# Mutating a minibinder against a pyridoxamine 5'-phosphate oxidase family protein

Our target was a pyridoxamine 5'-phosphate oxidase family protein from Actinomycetota.

Target sequence: MTAPDQTPRTPRDDTGLDRSGLDDTGLEVLDVEACIARLARTPIGRMAFVEDGRLTVLPVTYGWHEGGIVFRTLHGGKLSAAAHREEVAFEVDEWDADHHTGWSVLVRGTARVVTDWAEREELEQSGVVAWAKERWRDRWVRIEPDEITGRRIP

Starting binder: MSEIVARLKRMVKHYERIARRNGKSPSLIMHMAKELQESLGISLEEVIELLEKHNPPIAEEVKEAIRQ

Predicted starting complex, target first:
């Protein structure tokens, strides 16, 4: 019958957003700092990568550290194997069922295993993801962000 | 001190990459400055002093963002 509830409420201006900062579907566009703030406080995300021509998505417990995404992984695991300076995507979201709102952030970037001794020590001393310590996770992976985009349901 | 400077330079490079691909804004610059404070365990004034010495253009951007 009618268009979805996401129909824009006002005409768009030159920026493609209405006066409320909403796009054509009624979603708020998050600027990059708003995306980073959400990444910094939300401890679970999903890394998407291609291995042998196949798409894979796996959950990770991560932190935002010095302008990038970091997490621990098992030596020799799929996440460690994917971190050979290849392009990956990383997605984080949160839903508020009480207010029927939520947001998502997508990071596109390059994953690498942290091999530099000083960088590993810095991560170990930082306390990032310390609450998620697991005995068998002895490797650090860092995703260097290139593109960071996000949307919020107001 | 030289470890602190090396970490500062590395973090600035990471945030410069983000800004290049995603757009620079006062809020992004302030987010970087606050992370520098936290990670290095120094005051915002000390962050600005180190940036003035090692990356003057970024130091000016931080000072400008504070005025806003």
């Amino acid at each position: 019958m009618t268009a979805p509830d996401q129909t824009p409420r006002t005409p768009r201006d030159d920026t493609g957003l209405d006066r409320s900062g909403l796009d054509d579907t009624g979603l708020e566009v998050l600027d990059v700092e708003a995306c980073i703030a959400r990444l910094a406080r939300t401890p679970i995300g999903r890394m998407a990568f291609v291995e042998d021509g196949r798409l894979t998505v796996l959950p990770v417990t991560y932190g935002w550290h010095e302008g990038g995404i970091v997490f621990r992984t098992l030596h020799g695991g799929k996440l460690s194997a994917a971190a050979h300076r290849e392009e990956v995507a990383f997605e984080v979201d949160e839903w508020d069922a009480d207010h029927h709102t939520g947001w998502s952030v997508l990071v596109r970037g390059t994953a690498r295993v942290v091999t530099d001794w000083a960088e590993r020590e810095e991560l170990e001393q930082s306390g990032v993801v310390a609450w998620a310590k697991e005995r068998w996770r002895d490797r650090w992976v860092r995703i260097e962000p290139d593109e960071i985009t996000g949307r919020r349901i107001p | 001190m030289s470890e602190i400077v090396a970490r500062l330079k590395r973090m600035v490079k990471h945030y410069e990459r983000i800004a290049r691909r995603n757009g620079k804004s006062p809020s992004l610059i302030m987010h970087m400055a606050k992370e520098l404070q936290e990670s290095l365990g120094i005051s915002l004034e000390e962050v600005i002093e180190l940036l003035e010495k090692h990356n003057p253009p970024i130091a000016e951007e931080v000072k400008e963002a504070i005025r806003q």

All structures and binding effects here were computed, not measured, and may be mistaken.

## Ala6→Arg and His14→Arg

With Ala6→Arg and His14→Arg in the binder's first helix, predicted engagement of the target intensified. Position 6, previously without steady contact, gained a salt bridge to target Glu122. His14 had hydrogen-bonded to target Arg142 and Glu144, whereas arginine bridged to Glu66, Glu119 and Glu144. Pairing with these acids plausibly outweighed repulsion from the target's nearby Arg112 and Arg142. We carried both mutations forward.

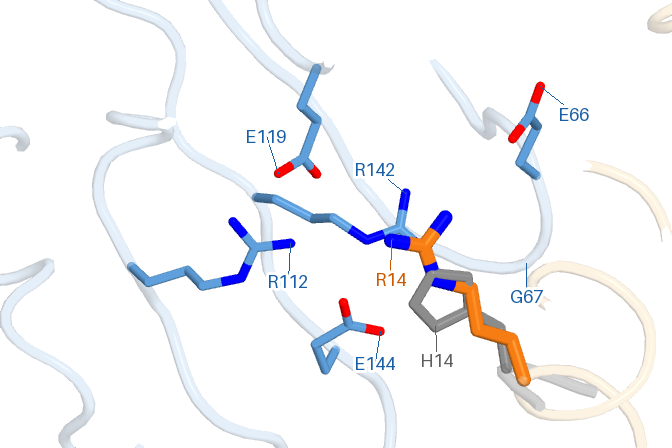
His14→Arg near target Glu66, Glu119, Arg142 and Glu144, with the old side chain gray, the new one orange and target residues blue. Each close-up shows one of several predicted models, with close polar atoms joined by dashes; the text goes by what most predictions agree on, which may be fewer bonds.

## Glu35→Thr and Ser39→Lys

Given Glu35→Thr and Ser39→Lys in the second helix, the candidate was expected to bind far more weakly than the best design so far. Glu35 had packed on target Glu66 and hydrogen-bonded to its backbone, but threonine held no steady contact. Lys39 leaned on Glu66, which serine had only grazed, apparently without compensating.

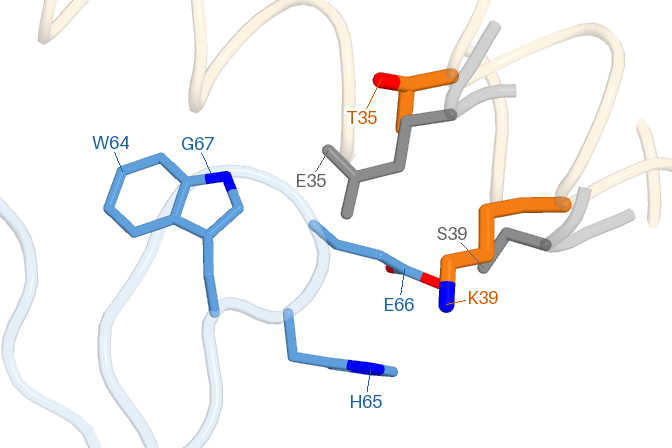
Glu35→Thr and Ser39→Lys beside target Trp64, His65 and Glu66.

## Arg21→Gln and Glu35→Tyr

Introduced together, Arg21→Gln and Glu35→Tyr greatly loosened predicted binding. Gln21 still touched target Asp146 but lacked arginine's salt bridge, while Tyr35 kept glutamate's contacts with target Glu66. Binder Tyr15 lost its hold on target Trp64 and Gly67, so the cost may have been partly indirect.

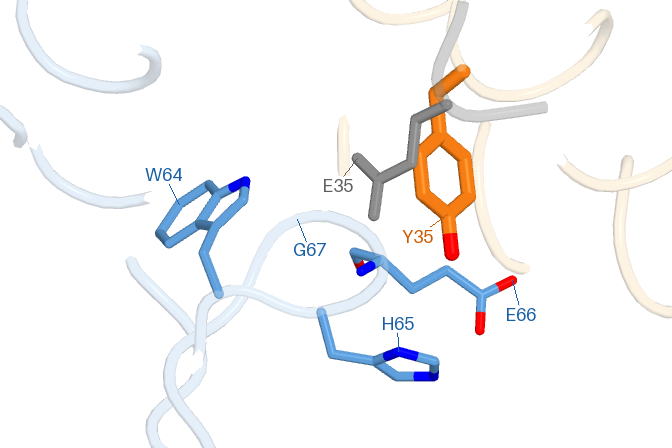
Glu35→Tyr beside target Trp64, His65 and Glu66.

## Arg21→Glu and Asn22→Gln

Arg21→Glu with Asn22→Gln appeared to impair modelled binding severely. Position 21 traded its salt bridge to target Asp146 for a like charge near Glu147. Asn22 had hydrogen-bonded to the target backbone at Asp146 and Ile148, and the longer glutamine kept only the latter bond. Repulsion and poorer fit could both have contributed.

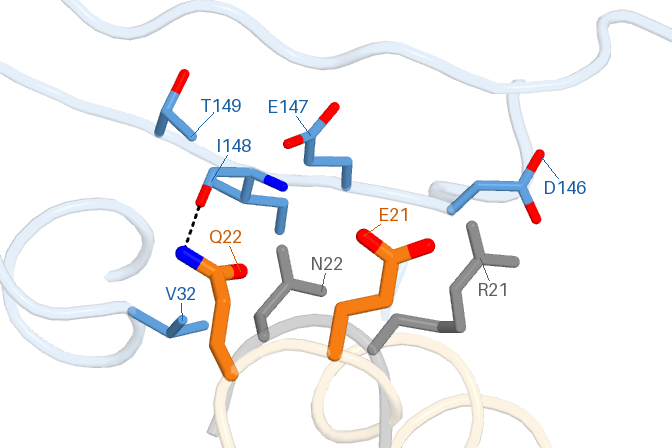
Arg21→Glu and Asn22→Gln near target Val32, Asp146, Glu147 and Ile148.

## Arg21→Tyr and Glu35→Lys

With Arg21→Tyr and Glu35→Lys, predicted engagement waned. Tyr21 rested on target Asp146 and Glu147 without the former salt bridge. Lys35 gave up glutamate's contacts with target Glu66, a reminder that an opposite charge does not guarantee a pairing.

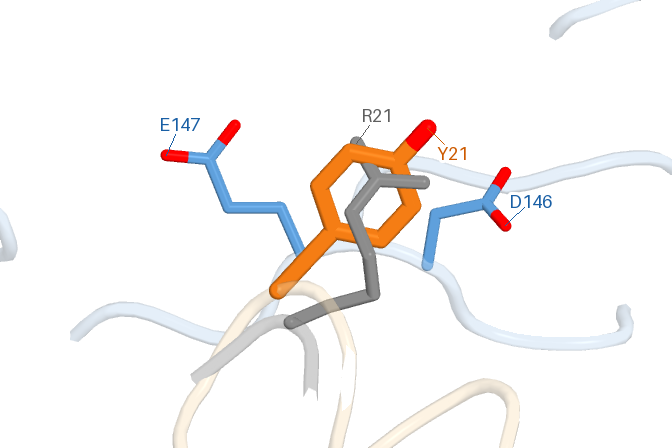
Arg21→Tyr beside target Asp146 and Glu147.

## Arg7→Lys and Met11→Lys

Given Arg7→Lys and Met11→Lys, we had a candidate predicted to fall far short of the best design so far. Position 7 lost its salt bridge to target Glu66, and position 11, formerly packed against that residue, formed one instead. The binder shifted, and its Arg6 and Arg10 let go of target Glu122, suggesting that relocating the bridge disturbed the wider network.

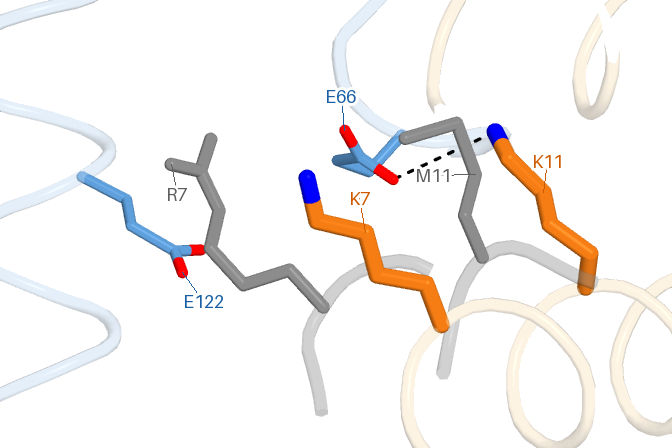
Arg7→Lys and Met11→Lys with target Glu66 and Glu122.

## Arg21→Asn and His31→Arg

Engineered into the best design so far, Arg21→Asn and His31→Arg tightened predicted binding. Asn21 replaced the salt bridge to target Asp146 with a hydrogen bond to its backbone, so a positive charge was evidently dispensable there. Arg31 turned histidine's hydrogen bond with target Glu33 into a salt bridge, kept the packing on Ile36 and reached Ala37.

Arginine's length and charge seemed suited to this partly acidic, partly nonpolar helix, although neither mutation was tested alone. Meanwhile, binder Arg7 took over from Arg6 at target Glu122. We kept both mutations.

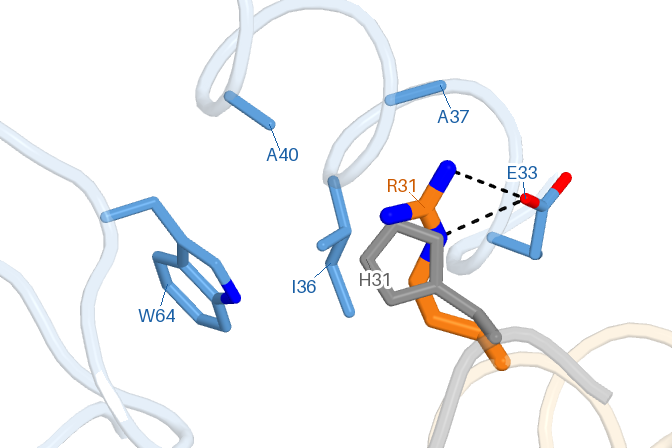
His31→Arg against target Glu33, Ile36 and Ala37.

## Arg14→Ser and Ala19→Leu

Arg14→Ser with Ala19→Leu appeared to have little effect on predicted binding. Serine gave up the salt bridges to target Glu119 and Glu144 but hydrogen-bonded to Arg142 and Glu144, and escaping the nearby positive charges may have balanced the loss. Neither residue at position 19 held a target contact. The best design so far stood.

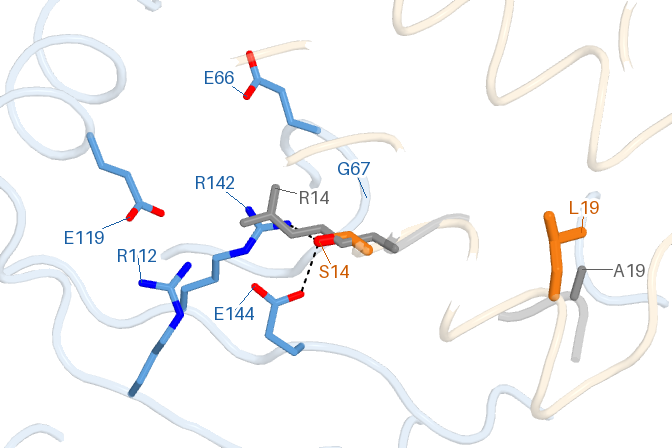
Arg14→Ser near target Glu119, Arg142 and Glu144, shown with Ala19→Leu.

## Arg14→Ser and Leu40→Phe

With Arg14→Ser and Leu40→Phe, predicted engagement persisted essentially unchanged. Serine again substituted hydrogen bonds to target Arg142 and Glu144 for arginine's salt bridges, while position 40 had no steady contact before or after. A small polar residue thus seemed sufficient at 14, but we retained the best design so far.

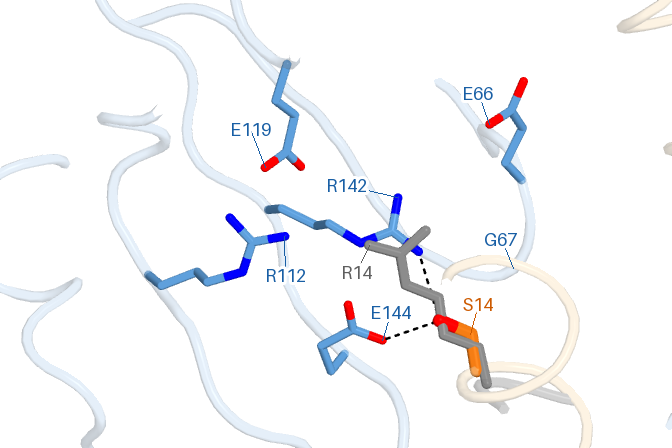
Arg14→Ser among target Gly67, Glu119, Arg142 and Glu144.

## Arg10→Met and Arg21-to-Asn position: Asn21→Glu

Given Arg10→Met and Asn21→Glu, the candidate was expected to trail the best design so far by a wide margin. It could not be placed reliably on the target, leaving its contacts unknown. Methionine could not reproduce Arg10's salt bridge to target Glu119, and glutamate probably suited the acidic surroundings poorly where Asn21 had bonded to target Asp146.

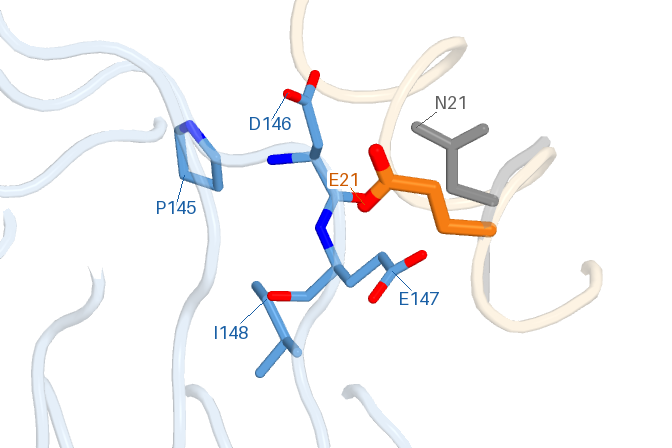
Asn21→Glu near target Asp146 and Glu147, overlaid on the earlier design's pose.

## Arg7→Lys and Glu35→Thr

Together, Arg7→Lys and Glu35→Thr sharply loosened predicted binding, even though lysine kept both salt bridges to target Glu66 and Glu122. Glu35 had by now been hydrogen-bonding to target Trp64, whereas threonine only packed on Glu66. Binder Tyr15 also lost Trp64 and Gly67, so erosion of this patch was one possible cause.

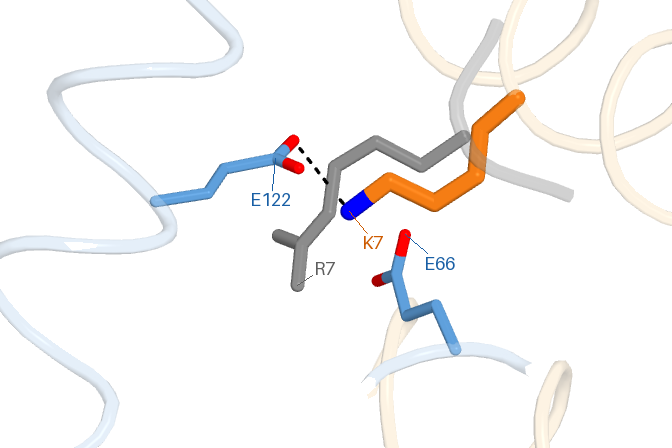
Arg7→Lys with target Glu66 and Glu122.

## Arg7→Met and Ile18→Leu

Arg7→Met with Ile18→Leu appeared to damage predicted binding badly, and no dependable arrangement emerged. Methionine removed the charge that had paired with target Glu66 and Glu122. Ile18 had nestled against target Trp64, Pro145 and Ile148, where leucine's different branching may have fitted less well.

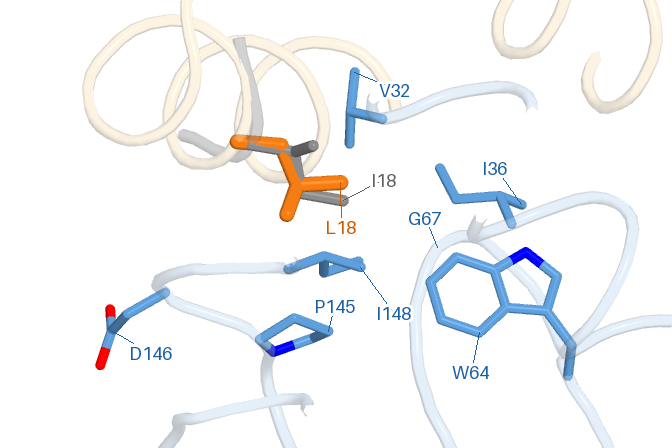
Ile18→Leu near target Trp64, Pro145 and Ile148.

## Arg10→Ile and Met11→Glu

With Arg10→Ile and Met11→Glu, predicted engagement waned steeply and the binder's position became uncertain. Isoleucine could not form Arg10's salt bridge to target Glu119, and glutamate put an acid where Met11 had packed on target Glu66. Both changes plausibly worked against this negative surface.

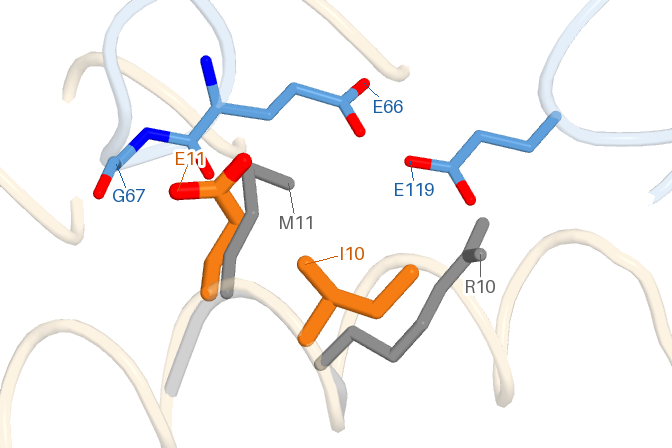
Arg10→Ile and Met11→Glu near target Glu66 and Glu119, overlaid on the earlier design's pose.

## Arg17→Met and Leu28→His

Given Arg17→Met and Leu28→His, the candidate was expected to bind much more weakly than the best design so far, and it lacked a credible placement. Arg17 had formed a salt bridge with target Asp146, and Leu28 had packed on target Val32. Losing the charge or making that nonpolar contact polar could each have hurt.

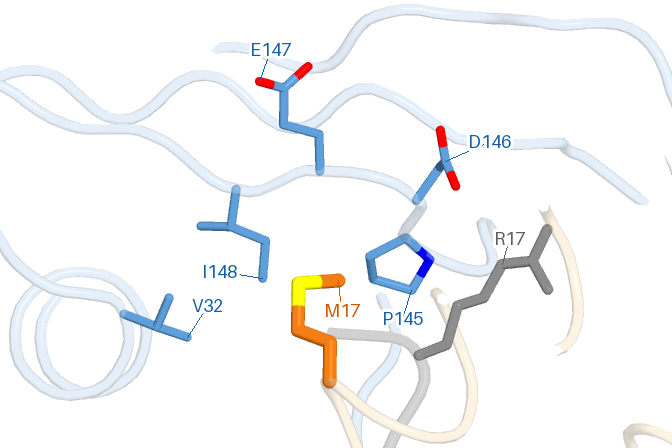
Arg17→Met near target Pro145, Asp146 and Glu147.

## Arg14→Leu and Glu35→Phe

Built into the best design so far, Arg14→Leu and Glu35→Phe greatly loosened predicted binding, with no trustworthy complex to inspect. Unlike arginine or serine, leucine offered no side-chain hydrogen bond to target Glu144. Phenylalanine likewise could not replace Glu35's bond to target Trp64. Both sites may have needed polar groups.

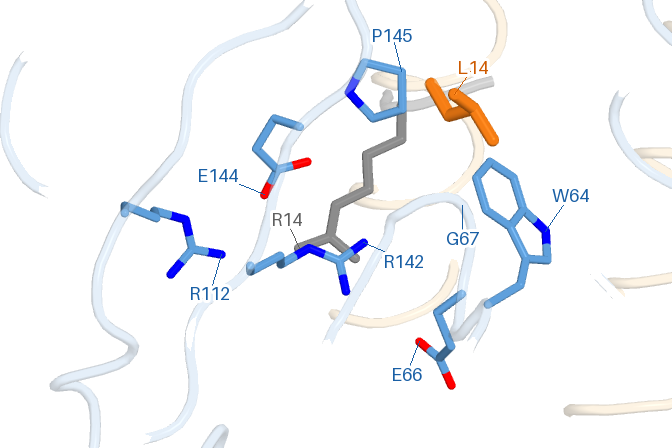
Arg14→Leu near target Glu66, Arg142 and Glu144.

## Arg31→Pro and Glu35→Ala

Arg31→Pro with Glu35→Ala appeared to impair modelled binding heavily. Proline still touched target Glu33 but lost the salt bridge and the packing on Ile36 and Ala37, and it may have strained the binder's second helix. Alanine gave up the hydrogen bond to target Trp64 and made no steady contact.

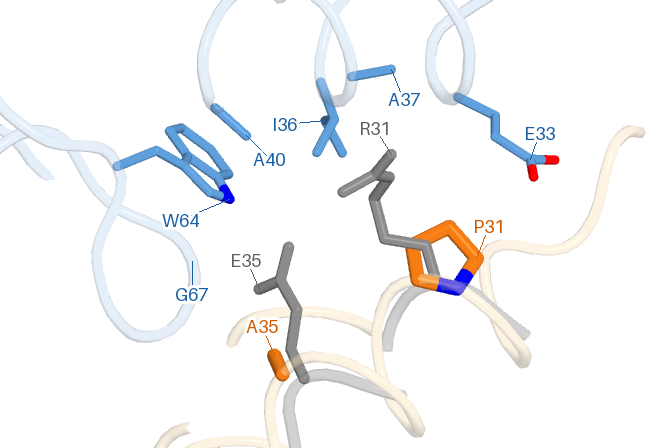
Arg31→Pro and Glu35→Ala near target Glu33, Ile36, Ala37 and Trp64.

## What this target wants from a binder

The best design overall carried Ala6→Arg, His14→Arg, Arg21→Asn and His31→Arg, and was predicted to bind far better than the starting binder.

Final binder: MSEIVRRLKRMVKRYERIARNNGKSPSLIMRMAKELQESLGISLEEVIELLEKHNPPIAEEVKEAIRQ

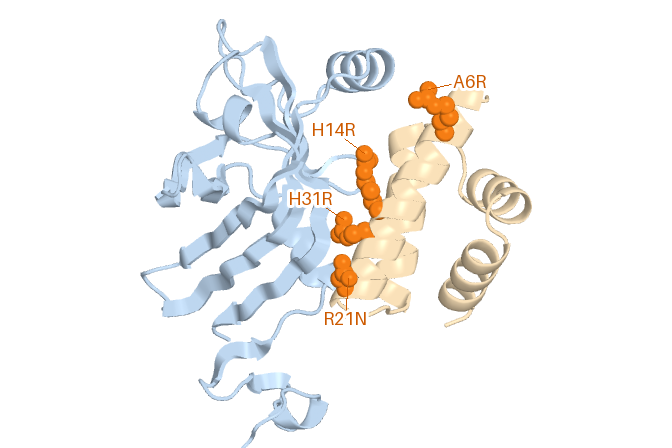
The final complex, with the target pale blue, the binder pale orange and side chains that differ from the start as orange spheres.

Because mutations came in pairs, the lessons for single positions remain inferences. The predictions favored arginines at binder positions 7, 10, 17 and 31, facing the target's Glu66 and Glu122, Glu119, Asp146 and Glu33, respectively. Position 14 accepted arginine or serine, both able to bond to target Glu144.

They also favored keeping binder Met11, Tyr15, Ile18 and Leu28 for packing, with Ile18 against target Trp64, Pro145 and Ile148. Short amides, Asn21 and Asn22, suited the target's backbone at Asp146 and Ile148. Glu35 was the useful acid, bonding to target Trp64, and every candidate that replaced it fared worse.

The predictions argued against acids at binder positions 11 and 21, nonpolar replacements for the interface arginines, lysine at 7 and proline at 31. Larger side chains at 19 and 40, which made no steady target contact, brought no evident gain.